# A minibinder against a putative LytTR family DNA-binding protein

The target was a putative LytTR family DNA-binding protein from Flavihumibacter petaseus.

Target sequence: MENETIMQIDQIWVRKRGSLIPVPVMAIQYISVVNQHCMIHAGEFTLQVRYNLGTLQEWLPNDVFFRVHRKYVVNAKFVTTLRRNSVNIGEMQFPLSRANRRRLFEVLSQNRIGRRRRKASKPGLGA

Starting binder sequence: MKYDEIAILSDKDGNELATIYLNEDDDDKELQIRYANGEIETYRVGDNPKDAFFPALVFLAAGGDPKKFKEALKDFDFSREVR

Modelled complex:
Amino acid sequence: MENETIMQIDQIWVRKRGSLIPVPVMAIQYISVVNQHCMIHAGEFTLQVRYNLGTLQEWLPNDVFFRVHRKYVVNAKFVTTLRRNSVNIGEMQFPLSRANRRRLFEVLSQNRIGRRRRKASKPGLGA
Amino acid sequence: MKYDEIAILSDKDGNELATIYLNEDDDDKELQIRYANGEIETYRVGDNPKDAFFPALVFLAAGGDPKKFKEALKDFDFSREVR
């Protein structure tokens, strides 16, 4: 019954009735809240969903997706620039709260080396 | 049957490519994908709310392309967990 395929870096694997199912979360660049809807952005496509940002954050890997503002979650792998009070994905600029800046900087620095060694289950967010 | 809209897939120009509905009847949750061309596909999903959310992410990654989605769905195979 159980067929396990793991070690896909671009996906997370979720358990459903004893099976591991790949979810292509790495396509997601960022998530924004607009008029009480969450908008999930992946390249040229947008998925509007009925789930709130806190719920989505809980379902997504917290060492990849960072809450940078009450209305924004970003995928650290797409961050191109980290500034004092903002973070960029290409030309898109997102506000960055002070509480979240240090944790995001640490993750971005470690991802640049390409070796993850520290596996803390705690999120890097102060909120 | 009562379907609630749970997700809308759009392209960069704001054109809706597909809408995803979830039927949350007591025992048989169904996910319905209604494509812009009028085609409708129905899949059975589990009881956990994220069992509908994760297929929506697969659909996003496929860009609303039914062929790519069906190929990705082979790895999901959530339609066989109807019981």

All structures and changes in binding described here were predicted by computation, and none was measured.

## The binder's first strand and first helix

The first step combined I6→V, L9→F, K50→T and E81→R, and scored far below the starting design. In the binder's first strand, I6 had packed against target R50 and L9 against target L47. Binder K50, in the first helix, had rested on target W59, while E81 had no steady contact. The variant could not be placed reliably on the target, and no single substitution could be blamed.

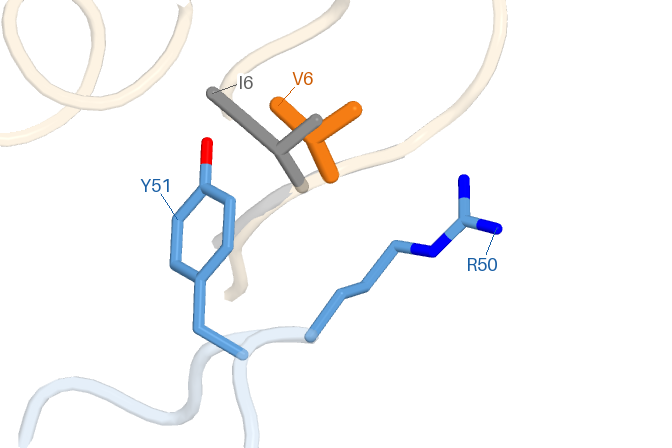
I6→V, overlaid on the earlier pose, with the old side chain in gray, the new one in orange and target R50 and Y51 in blue. The close-ups each come from a single predicted structure, whose polar contacts are dashed; a bond that most other predictions lack is treated as absent in the text.

F53→S, also made in the starting design, was predicted to be very harmful. From the first helix, F53 had reached a hydrophobic cluster of target I40, Y51, L56 and W59. With serine, no dependable binding arrangement emerged, probably because a small polar side chain could not cover that surface.

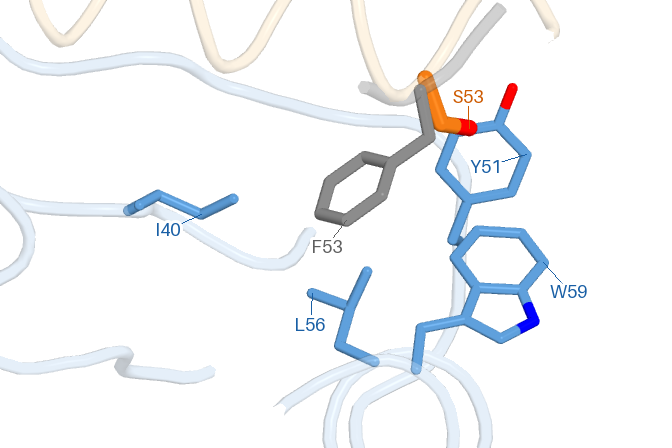
F53→S, overlaid on the earlier pose, with target I40, Y51, L56 and W59.

## The binder's N-terminal end and target R50

D4→W was expected to reduce affinity sharply. Binder D4 had only grazed target R50, and the tryptophan found no lasting partner. Elsewhere, binder L60 lost contact with target I40. The bulky ring may have disturbed the strand, but these small contact changes did not explain so large a drop.

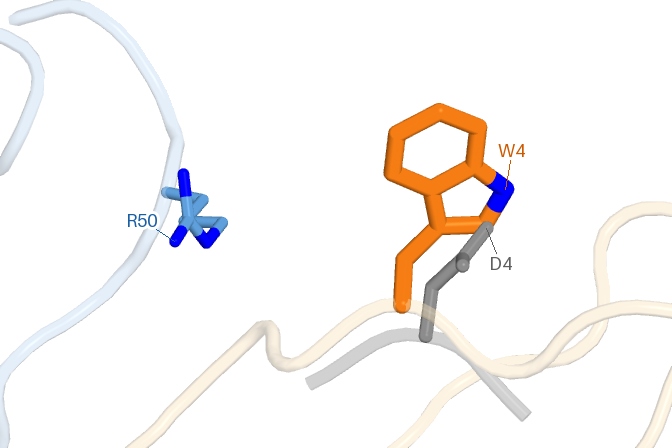
D4→W, shown with target R50.

At the neighbouring position, E5→K was predicted to bind better, and this variant became the parent sequence, the base for further substitutions. E5 had made a backbone hydrogen bond to target R50, whereas K5 hardly reached it. The contacts thus offered no explanation for the gain, which may have been an indirect effect of reversing the charge.

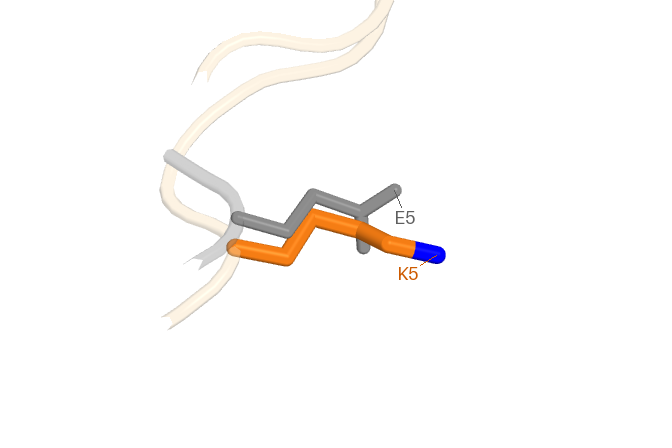
E5→K, with no target residue near enough to be drawn.

## Strand and helix contacts around target Y51 and I40

Together, A7→P, L17→F, L22→V and F53→L scored far below the parent sequence. Binder A7 had touched target L47, L17 had lain against target F45, L22 had brushed target R50, and F53 had occupied the hydrophobic cluster. No reliable complex was modelled. Proline, lacking a backbone NH, may have disrupted the strand, and leucine may have underfilled the cluster, but the step did not separate these effects.

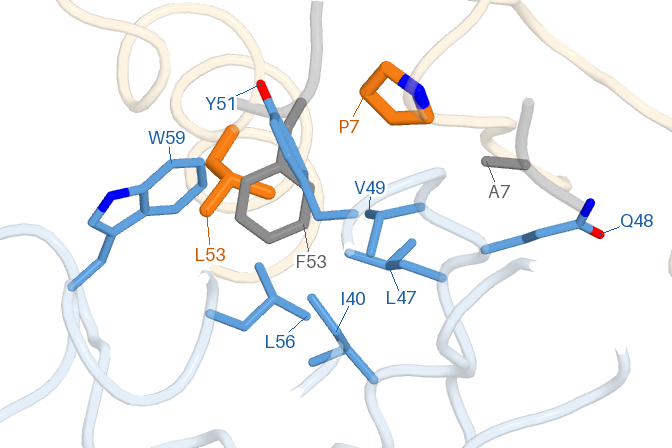
F53→L and A7→P, with target I40, L47, Q48, V49, Y51, L56 and W59.

With I6→Q, the design was predicted to bind much worse. Glutamine kept the main-chain hydrogen bond with target R50 but gave up isoleucine's packing against it, and formed a hydrogen bond to target Y51. Binder F76 also gained contacts with target V14 and V23, and binder D77 with target K16. These additions did not compensate, suggesting that nonpolar packing against the long arginine side chain was worth more.

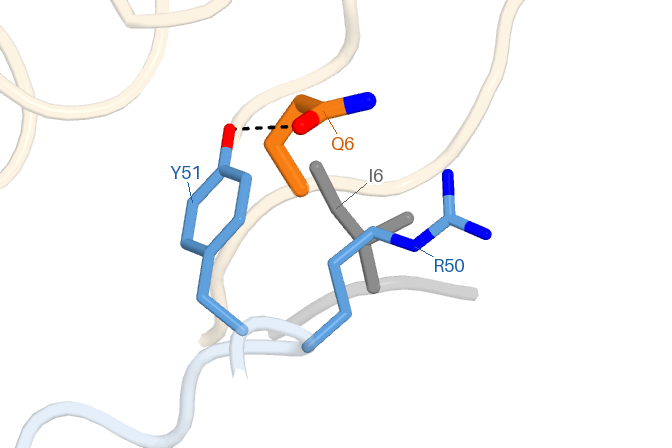
I6→Q beside target R50 and Y51.

The substitution F53→W was predicted to be strongly harmful. Tryptophan still met target I40, Y51, L56 and W59, and added V49. However, the binder shifted, and its L57, V58 and L60 lost their respective contacts with target I28, P24 and I40. The larger ring seemed to fit only at the expense of the rest of the helix.

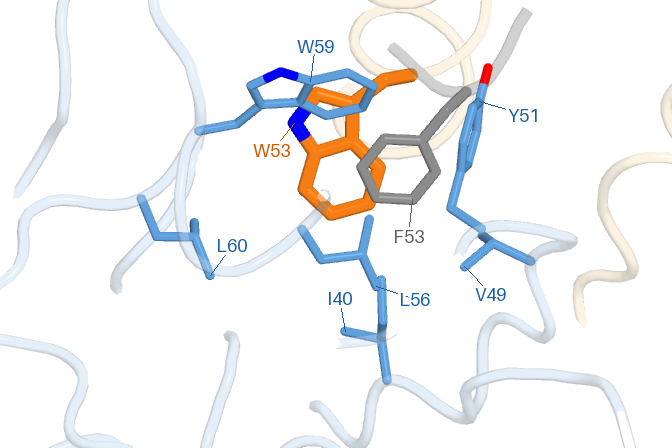
F53→W among target I40, V49, Y51, L56, W59 and L60.

One helical turn along, L57→F scored far below the parent sequence. Leucine had contacted target I28, and phenylalanine reached target V25 and L60 as well. The binder moved, bringing its F53 against target V49 and its A56 against target L47, but parting its V58 from target P24 and its L60 from target I40. The same losses had followed F53→W, which suggested that extra bulk on this face unseated the helix.

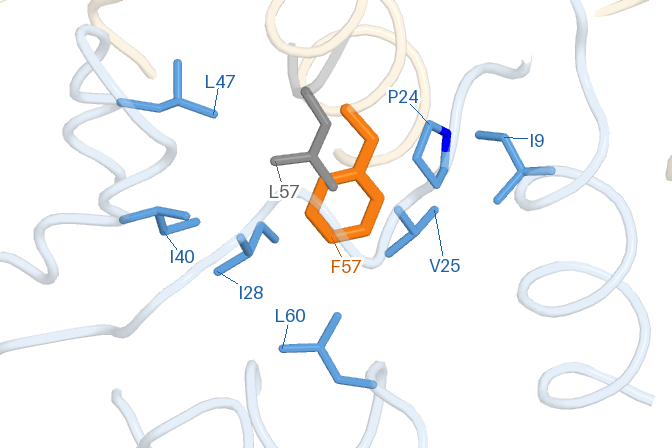
L57→F with target residues including P24, V25, I28, I40 and L60.

## The strand pairing along target E44 to R50

Tried alone, I6→V was expected to reduce affinity. Valine preserved both the main-chain hydrogen bond and the packing with target R50, and binder F76 gained a contact with target V23. No lost contact explained the result, although valine, one carbon smaller, may have covered the arginine less fully. The penalty was milder than for glutamine, consistent with a preference for a nonpolar side chain.

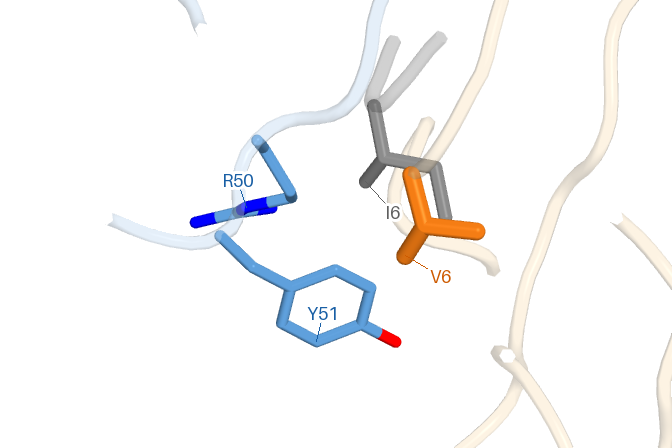
I6→V next to target R50 and Y51.

L9→F on its own was predicted to be helpful, and it joined K5 in the parent sequence. Leucine had touched only target L47, whereas phenylalanine spanned target F45 and L47. Binder F76 also picked up target P22. Alternate residues of a strand point the same way, so F45 and L47 plausibly offered a continuous hydrophobic surface for the ring. This substitution had been part of the first step too, showing how a combination could hide a useful change.

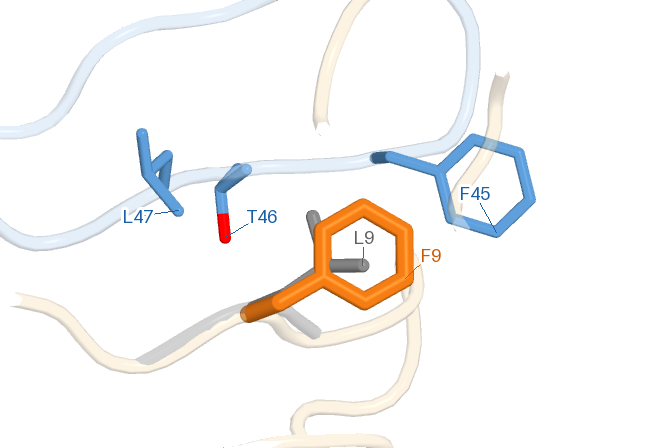
L9→F with target F45, T46 and L47.

A step combining I6→Y, K12→N, A56→W and F76→L was predicted to bind far worse. Binder I6 and K12 had made main-chain hydrogen bonds and packing contacts with target R50 and E44, respectively. Binder A56 had just reached target L47, and F76 had leaned on target W13 and P22. The variant's placement was uncertain. Crowding by tryptophan in place of alanine was one possible cause among several.

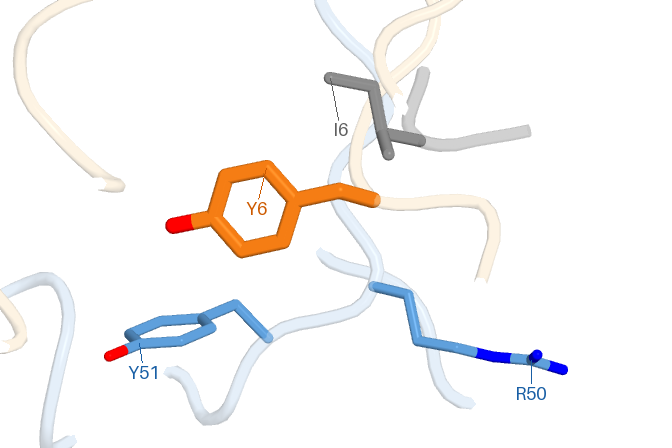
I6→Y alongside target R50 and Y51.

I8→V was predicted to be harmless, scoring about level with the parent sequence, and was not carried forward. Valine retained the main-chain hydrogen bond with target Q48 but no longer packed against it. The binder also shifted, and its F76 left target P22. At position 8, the backbone pairing appeared to matter more than the side-chain contact.

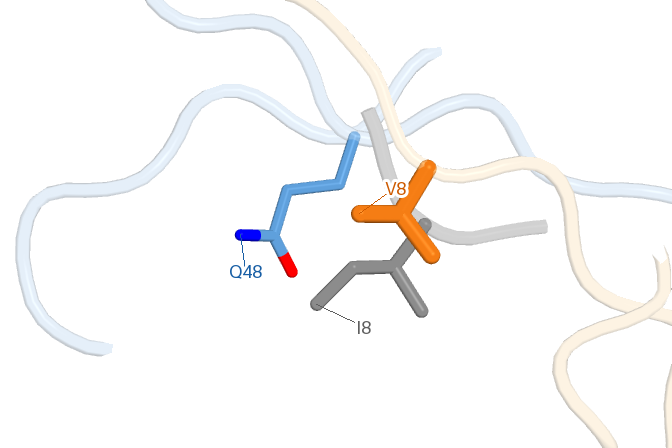
I8→V with target Q48.

The set I6→V, I8→L, F53→Y and A72→P was expected to reduce affinity greatly. Binder I6 and I8 had paired with target R50 and Q48, F53 had filled the hydrophobic cluster, and A72 had skimmed target W13. No trustworthy binding mode was found. I6→V had already been unfavorable alone, and a buried tyrosine hydroxyl or a proline in the second helix could have added to the cost.

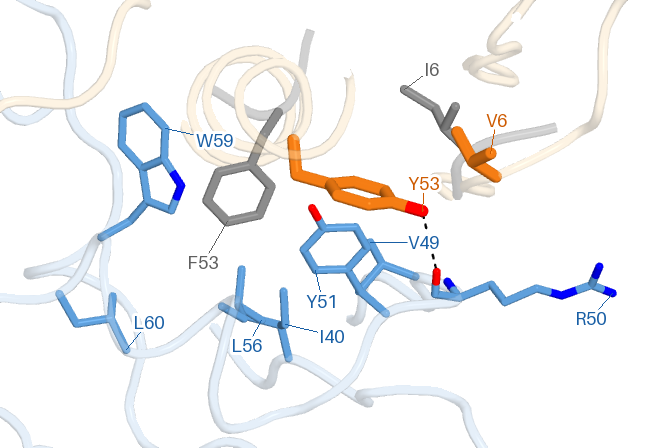
F53→Y and I6→V, with target residues including I40, R50, Y51, L56 and W59.

## The helices and the target's hydrophobic face

K5→A, F54→V, A72→L and F76→Y jointly scored far below the parent sequence. Binder position 5 stayed marginally in touch with target R50. Position 54 traded packing on target W59 for a glancing contact with V23, position 72 lost its faint contact with target W13, and position 76 moved from target W13 and P22 to V23. Binder I6, A7 and L57 also lost their packing against target R50, V49 and I28, respectively. The interface seemed to loosen broadly, with no individual cause isolated.

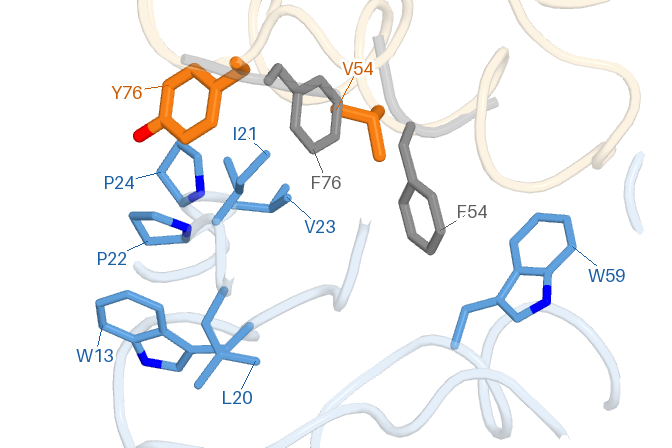
F76→Y and F54→V, with target residues including W13, P22, V23 and W59.

The binder substitution L60→K was predicted to be severely harmful. That leucine had nestled among target I40, A42, F45, T46 and L47, and with lysine the complex could no longer be modelled with confidence. The likely reason was the cost of burying a charge in a largely nonpolar patch.

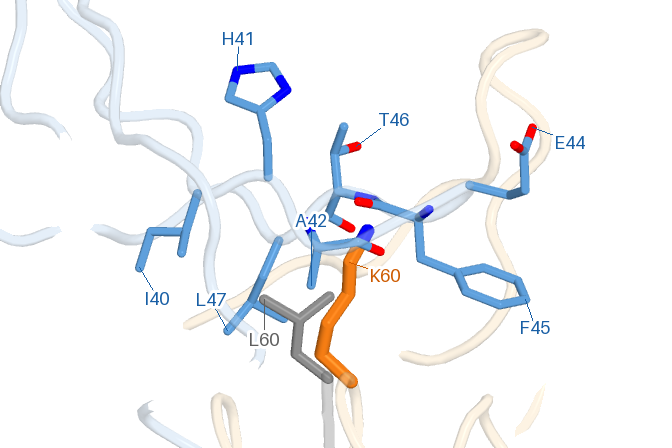
Binder L60→K, overlaid on the earlier pose, with target residues including I40, A42, F45, T46 and L47.

F9→L, P55→V, L57→A and S79→A together were expected to enhance affinity, and all were kept. Restoring leucine at binder position 9 gave up target F45 but retained L47. Binder L57 had packed against target I28 and I40, whereas A57 only brushed target P24 and V25. Positions 55 and 79 had no steady target contact before or after. Binder F54 gained target V25, while A61 lost target P24. A smaller residue at 57 and the removal of a helical proline may have let the helix settle differently, but no substitution could be credited alone, and the step did not show that leucine was preferable at 9.

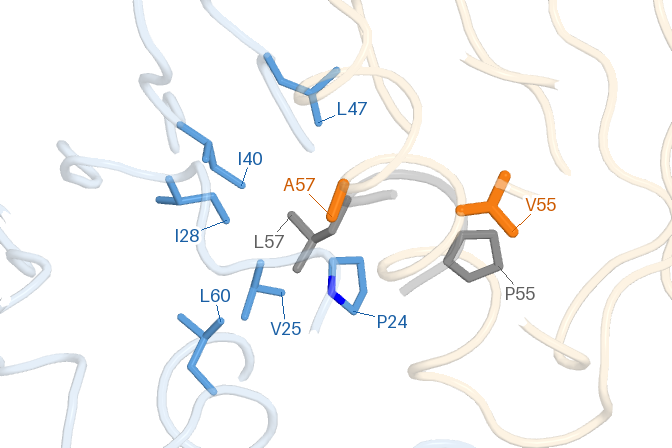
L57→A and P55→V, with target P24, V25, I28, I40, L47 and L60.

## The interface as a whole

That variant was the best design overall. It scored far above the start and had a confidently predicted interface. It carried E5→K, P55→V, L57→A and S79→A, with position 9 back at its original leucine.

Final binder sequence: MKYDKIAILSDKDGNELATIYLNEDDDDKELQIRYANGEIETYRVGDNPKDAFFVAAVFLAAGGDPKKFKEALKDFDFAREVR

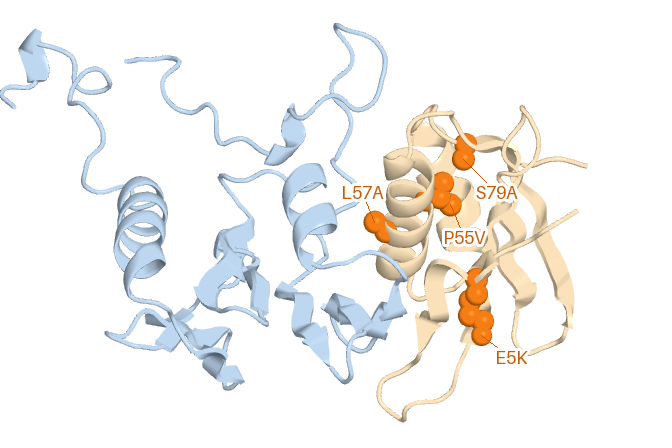
The final complex, with the target in pale blue, the binder in pale orange and side chains that differ from the start as orange spheres.

The predictions favored a binder that joined strand pairing to hydrophobic helix packing. Binder I6, I8, S10 and K12 made main-chain hydrogen bonds with target R50, Q48, T46 and E44, respectively, and binder E24 added a salt bridge to target R50. Position 6 preferred isoleucine to valine or glutamine, position 8 tolerated valine, and position 9 suited a hydrophobic residue, with phenylalanine ahead in the only isolated comparison. Lysine was favored over glutamate at 5.

On the helix, the predictions favored phenylalanine at 53, against target I40, Y51, L56, W59 and L60, and leucine at binder position 60, against target I40, A42, F45 and L47. Binder F54, V58 and F76 completed the interface around target P24. The changes to avoid were serine or tryptophan at 53, lysine at 60, and a bulky aromatic ring at 4 or 57. Extra contacts from a larger side chain brought no predicted benefit when the rest of the helix lost its packing.